Mutating a minibinder against Candida Pop8

The target is the Ribonucleases P/MRP subunit Pop8-like domain-containing protein from Candida.

Target sequence: MNNYTNYYLFEQSFPDPSIHQDETKLLEYDNNIDIDMITWKSIILLSLNKLYGLIGESSPFDLLTKIDSKTILIRIHKDDFFKFNNSLMSWTFNLNMYYPIDVGCYVKVINLGEFVGLSI

Starting binder sequence: SFEMFVESTIQQVAQEEGASPQELQGLTQALAQAVEGGKARDLMNFLQRMLAEAKAMGDPEVEEQAREIARKALKVLLRKLLRKVRRAANQ

Predicted structure:
């Protein structure tokens, strides 16, 4: 009976590759947008709620640390991976909900590995 | 030690990405600046604590798993910093 938690990166990504041709918008995004912990929590909870309702929104997760302005390290129980991945990958949103930039985006999940749950 | 872990990870990224000696130096400086400026401080503190906790558990398999996770996370940051070093050199 092991505690099966896994570590993941949640990375801000673009569903529409044509944004890479808008040099001014990309420069604004790269230089001025820093997704904070409260915003990451809101994005995750909203995506869970959209697909699975309040029960999904109650799923535990740990926001551990930001890797950079667009990427966060998170810990989730192994059994919940598909719930989070489905919720995040199925939901595109406009970053204008949180920051003054009009860009469609989603959260990409990158599996870093599994191990016995650590207290931190 | 954590310093050795960081240095070995920098060297691995430099080798994997074909970085020149000048780029390796720039990468090392960029990481130091990111930590000093606070942008990478929390990540580095978290990784150090994660590795210390895993070692304290006394299970070599857990320690290796923690090292693998920490290395992958640090490499993501290092690769992004290397791209910034390379972009600056093209100006």

All structures and binding outcomes here are computational estimates, and none has been measured.

1. What does K72M+L77H do to the starting binder, the current lead? K72 touches target L112 and hydrogen-bonds to its backbone, while L77 grazes target I67. Prediction: binding is essentially unchanged, so the lead stays. M72 keeps the contact without the hydrogen bond, and H77 bonds to the I67 backbone, perhaps offsetting the loss.

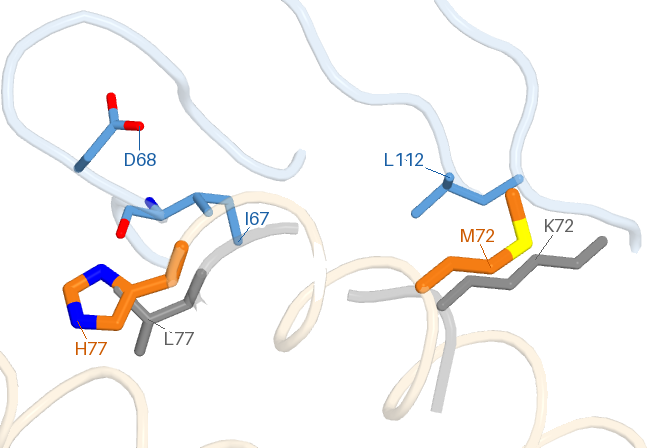
K72M+L77H near target I67, D68 and L112, with old side chains gray, new ones orange and target residues blue. These views use one predicted model apiece and draw its polar contacts as dashes; some don't hold up in repeat predictions, and the text doesn't count them.

2. How does L43F+L77W fare? L43, on binder helix 3, touches target I67 and makes a backbone hydrogen bond to target T65; L77, on helix 4, skims I67. Prediction: the pair is computed to be favorable and becomes the current lead. Both rings rest against I67, and W77 bonds to its backbone. Covering this hydrophobic strand residue may outweigh losing the T65 bond and some packing elsewhere.

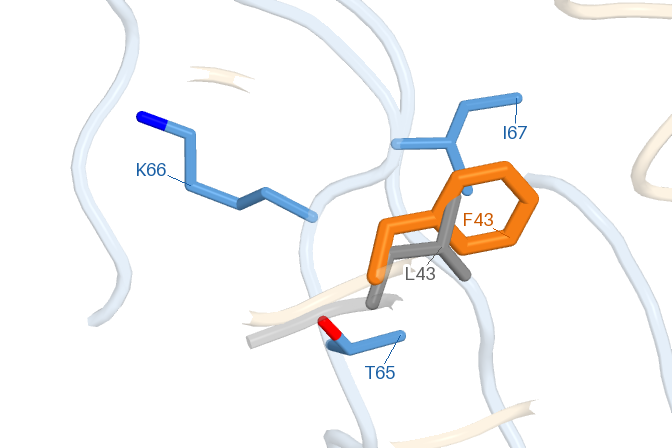
L43F beside target T65, K66 and I67.

3. What about V62I+W77Y, where V62 brushes target V116 and W77 holds target I67? Prediction: the effect is neutral. I62 remains peripheral, while Y77 loses the backbone hydrogen bond but contacts target I67 and D68, suggesting that bond is dispensable.

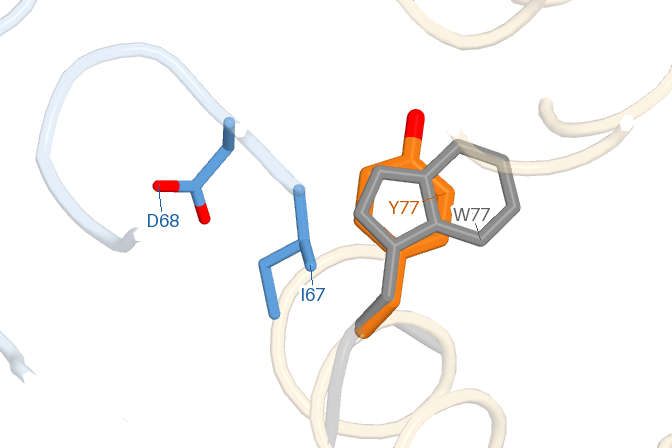
W77Y beside target I67 and D68.

4. What if W77L alone replaces the tryptophan bonded to target I67? Prediction: binding is expected to stay level, and the lead keeps W77. Leucine still touches I67, without the hydrogen bond. This candidate differs from the start only by L43F, pointing to that mutation as the main source of the earlier gain.

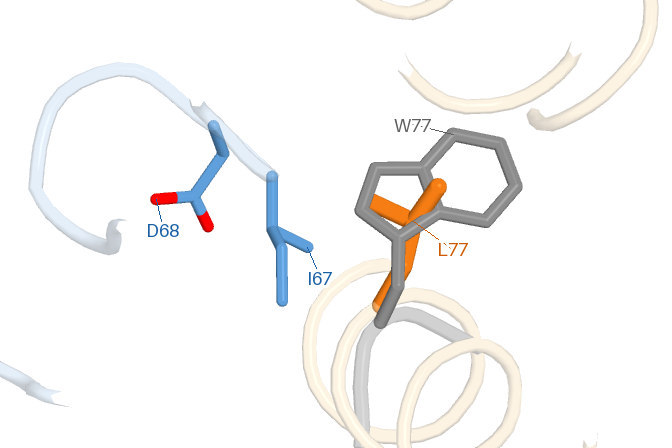
W77L beside target I67 and D68.

5. How does I69P+K80R compare? On helix 4, I69 lies against target Y7, L112 and G113, and K80 forms salt bridges with target E11 and D68. Prediction: the pair is expected to hurt. R80 keeps both bridges and adds a hydrogen bond to target T71, but P69 retains only L112. Proline, which also disrupts helices, is the likelier cause, though it is not tested alone.

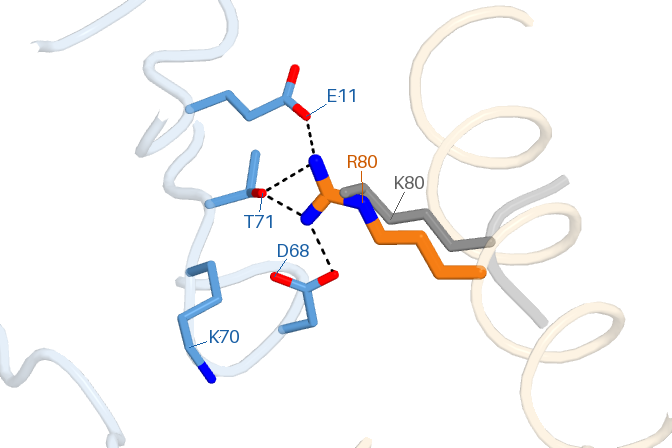
K80R among target E11, D68, K70 and T71.

6. What follows from A66G+V76T? A66 has no stable target partner, and V76 meets target L9. Prediction: little changes. G66 brushes target F115, and T76 still meets L9, probably because threonine shares valine's branched shape.

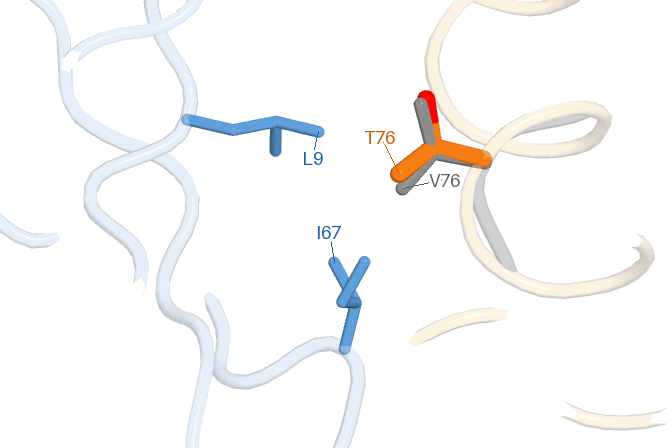
V76T near target L9 and I67.

7. What happens when F43Y adds a hydroxyl to the ring resting on target I67? Prediction: computed binding is weaker. Y43 touches target T65 as well as I67, so lost contacts do not explain this. The hydroxyl may be shielded from water without gaining a hydrogen-bond partner.

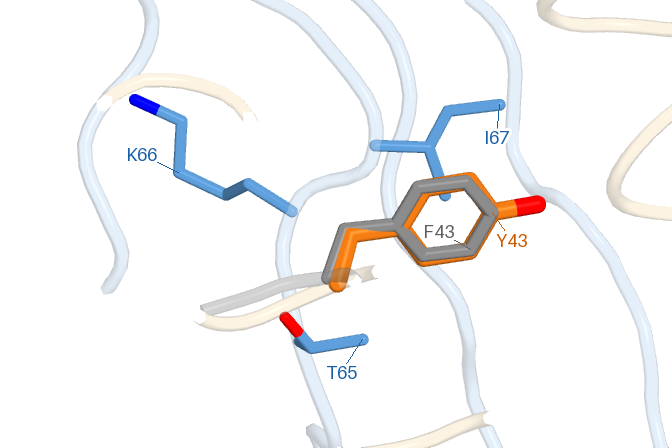
F43Y beside target T65, K66 and I67.

8. Where does W77L+V85I land? W77 touches and hydrogen-bonds to target I67, whereas V85 makes no lasting contact. Prediction: the candidate is on a par with the current lead. L77 still reaches I67 and I85 stays unengaged, again suggesting that a smaller nonpolar residue suffices at 77.

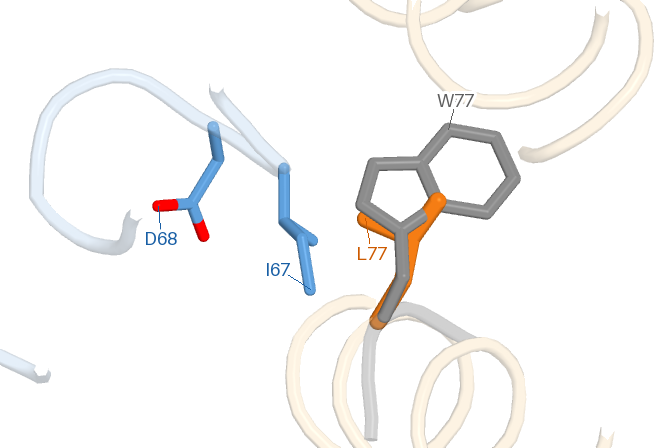
W77L with target I67 and D68.

9. What comes of E53I+R87L? E53 touches target loop residues L118 and S119, hydrogen-bonding to the serine's side chain and backbone; R87 has no regular partner. Prediction: the computed effect is negative. I53 keeps only L118, which binder M50 no longer touches, and L87 stays unengaged. A looser hold on the loop may be responsible, though R87L could contribute.

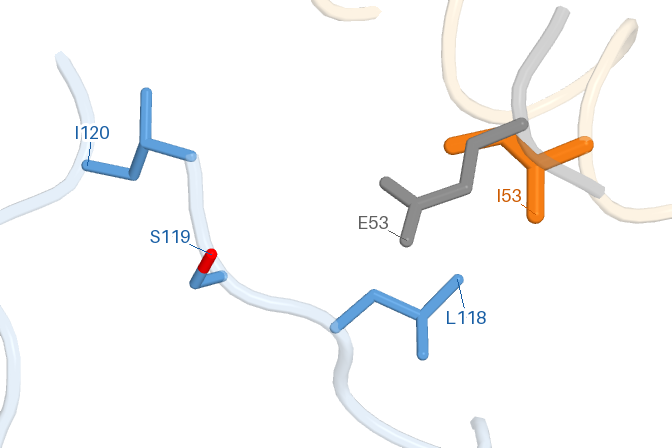
E53I near target L118, S119 and I120.

10. What does trimming side chains with M4A+R49A do? M4, on helix 1, has no stable target contact, and R49 only skims target I120. Prediction: the pair is computed to be neutral. The alanines behave likewise, so neither long side chain seems to supply much to the interface.

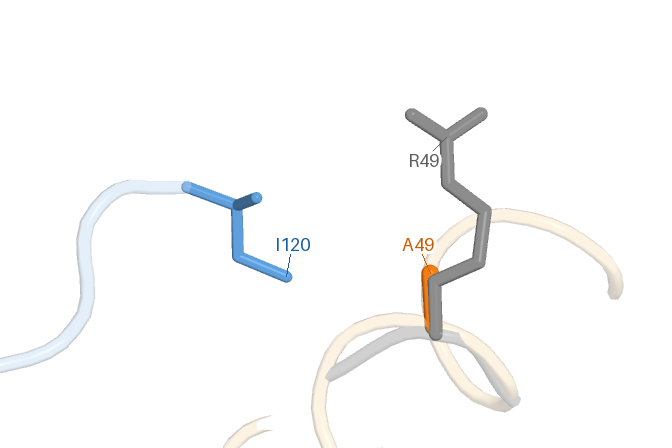
R49A near target I120.

11. How does K72L fare, replacing the lysine that touches target L112 and bonds to its backbone? Prediction: it is computed to be unfavorable. L72 hardly reaches L112, and binder I69 loses target G113. Methionine also lacks the hydrogen bond yet is tolerated in candidate 1, so a long, flexible chain may matter more than the bond.

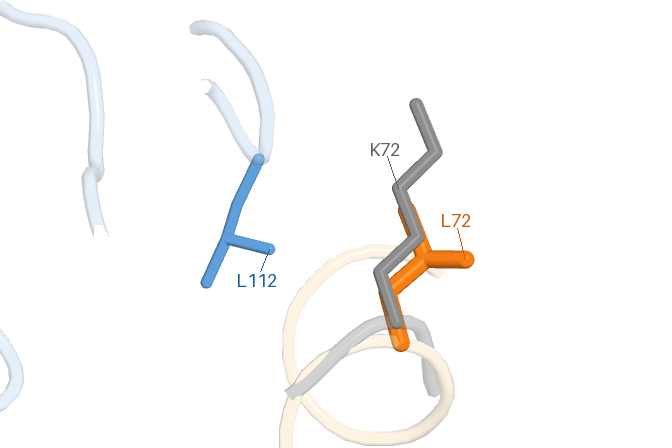
K72L beside target L112.

12. And R49S+E53F? R49 grazes target I120, while E53 engages target L118 and S119. Prediction: no appreciable change is expected. S49 leaves the interface, and F53 switches to target F115, joined by binder M50 and A54. This new packing may compensate for the lost serine hydrogen bonds.

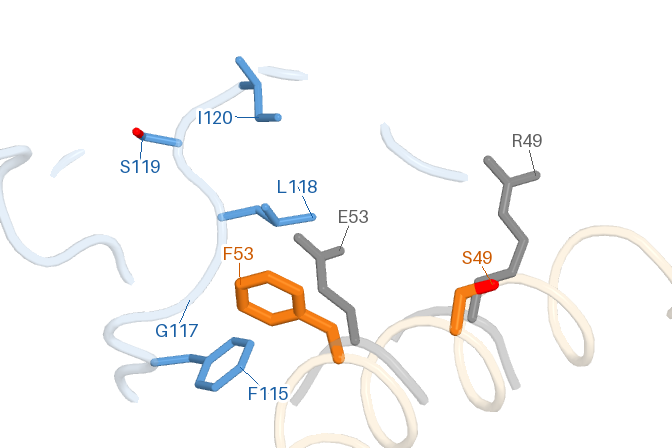
R49S+E53F near target F115, L118, S119 and I120.

13. What does K72W+A73E bring? K72 bonds to the backbone of target L112, and A73 lightly touches target L9, I67 and L112. Prediction: modelled binding is far weaker, and the binder cannot be placed reliably. Glutamate may force bulk and charge into a tight hydrophobic space, although the tryptophan's share cannot be separated.

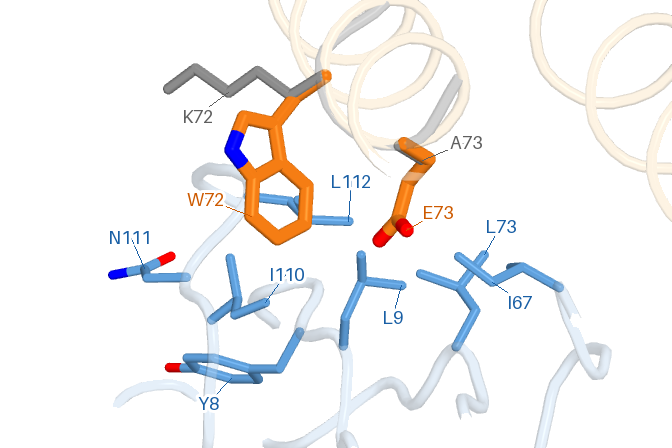
K72W+A73E overlaid on the current lead's pose, near target L9, I67 and L112.

14. What if K80M removes the charge that pairs with target E11 and D68? Prediction: the mutation is expected to hurt. M80 lies against both acids and target T71 but cannot form salt bridges, and binder E53 loses a hydrogen bond to target S119. Contact alone apparently cannot replace charge pairing here.

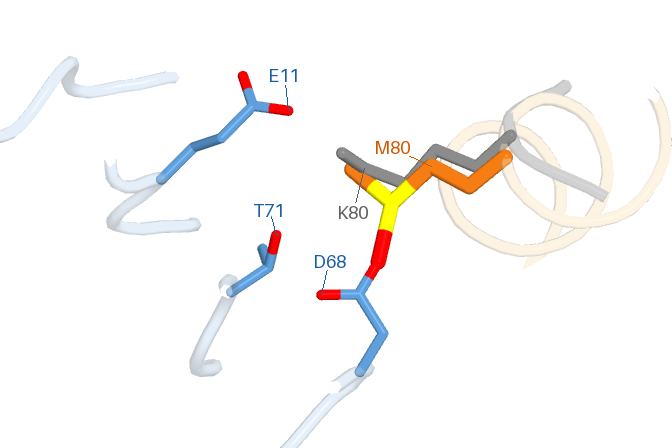
K80M among target E11, D68 and T71.

15. How about E53N+A73K? E53 hydrogen-bonds to target S119, and A73 sits just within reach of target L9, I67 and L112. Prediction: the computed effect is strongly negative, with no dependable binding arrangement. Both candidates with a large, charged residue at 73 fare badly, suggesting that it needs to stay small or nonpolar, though neither isolates it.

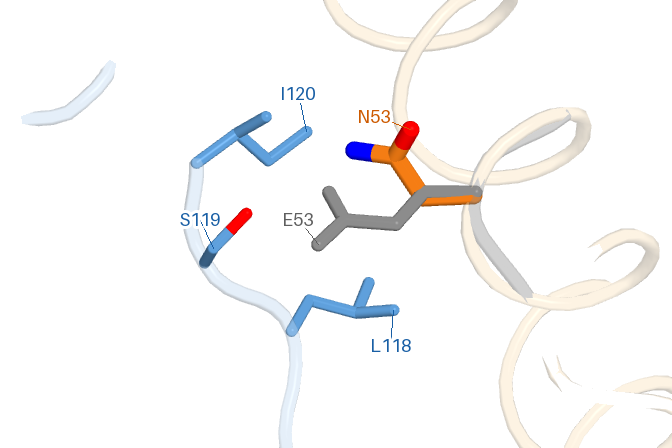
E53N overlaid on the current lead's pose, near target L118, S119 and I120.

16. What happens when F43K swaps the ring on target I67 for lysine? Prediction: binding is expected to hold steady, and the lead keeps F43. K43 touches I67 and bonds to its backbone, while binder W77 loses its own bond there. Lysine's hydrocarbon stem plausibly stands in for the ring, with its polar tip finding a partner.

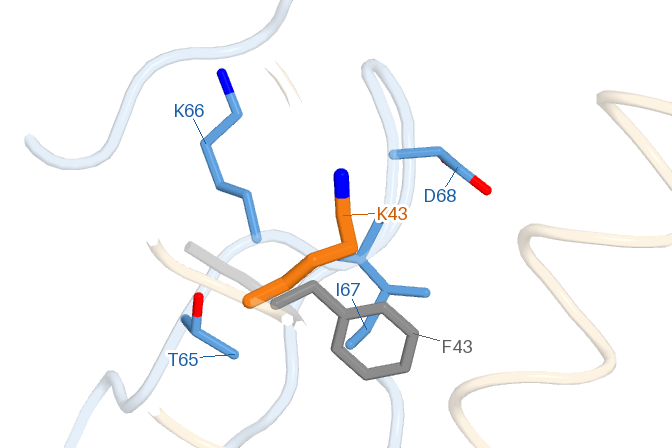
F43K beside target T65, K66, I67 and D68.

17. What does Q25E do, adding negative charge at a helix 2 position without stable target contact? Prediction: the effect is negligible. E25 also finds no partner, probably lying too far from the target to matter.

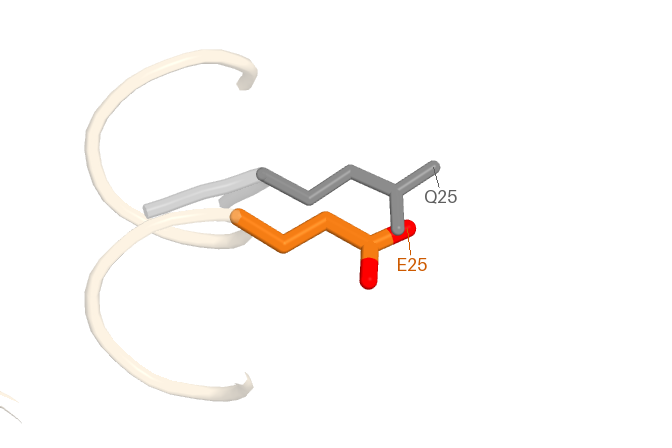
Q25E, with no target residue close enough to draw.

18. What does K39D do, reversing the charge at a helix 3 position without stable target contact? Prediction: it is expected to help, and this candidate becomes the current lead. D39 forms a salt bridge with target K66 and touches target D68. That attraction seems to outweigh the like charge of nearby target D34.

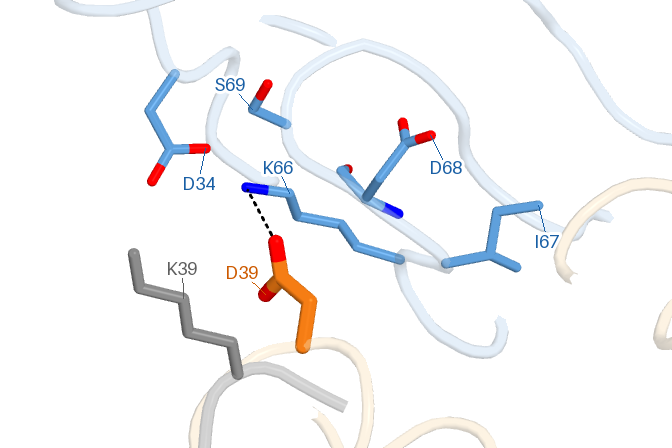
K39D near target D34, K66 and D68.

19. How does F46Y+V62P compare? F46 nestles against target L64, T65 and L73, and V62 now touches target F115. Prediction: modelled binding is stronger, and both mutations are kept. Y46 retains its partners, reaches target I120 and hydrogen-bonds to its backbone, while P62 stays on F115. The added bond is a plausible cause, and proline may suit this early part of helix 4, but neither mutation is tested alone.

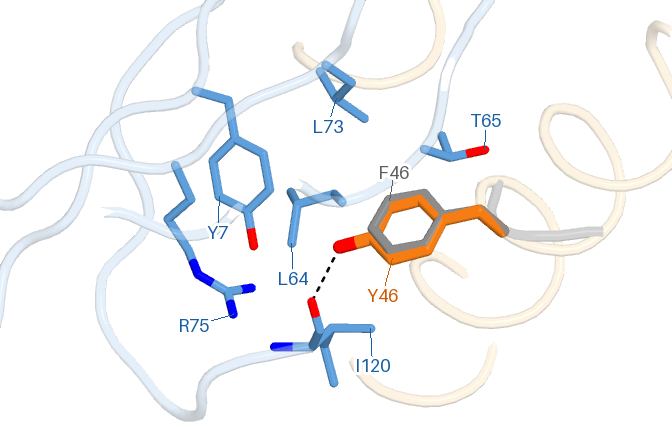
F46Y among target L64, T65, L73 and I120.

The best design overall is candidate 19, carrying K39D+L43F+F46Y+V62P+L77W. Its predicted binding is far stronger than the starting binder's, and its interface is modelled with confidence.

Final binder sequence: SFEMFVESTIQQVAQEEGASPQELQGLTQALAQAVEGGDARDFMNYLQRMLAEAKAMGDPEPEEQAREIARKALKVWLRKLLRKVRRAANQ

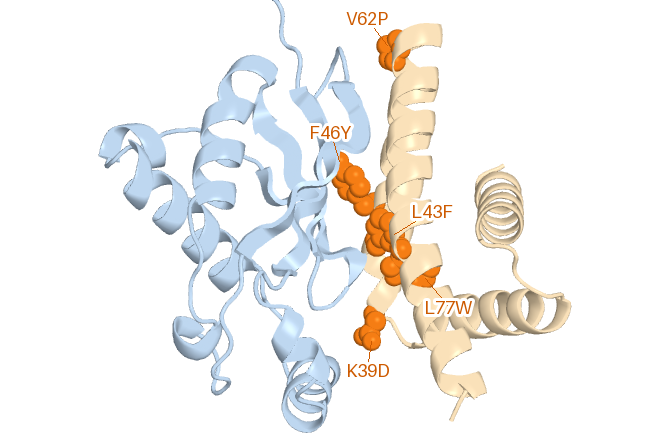
The final complex, with the target pale blue, the binder pale orange and mutated side chains as orange spheres.

What, then, does this target want? The predictions favor mostly hydrophobic coverage from binder helices 3 and 4. F43 and W77 cover target I67, though lysine at 43 and leucine or tyrosine at 77 are tolerated. Binder I69 spans target Y7, L112, G113 and F115, supported by M50 on target Y7, V76 on target L9 and a long, flexible residue at 72 on target L112.

They also favor polar groups with partners: a positive charge at 80 for target E11 and D68, and tyrosine at 46, tested alongside P62, for the target I120 backbone. Aspartate at 39 is favored too, although its bridge to target K66 is not among the final model's steady contacts.

The predictions argue against tyrosine at 43, leucine at 72 and removing the charge at 80. On the less certain evidence of paired mutations, they also disfavor proline at 69, isoleucine at 53 and especially large, charged residues at 73.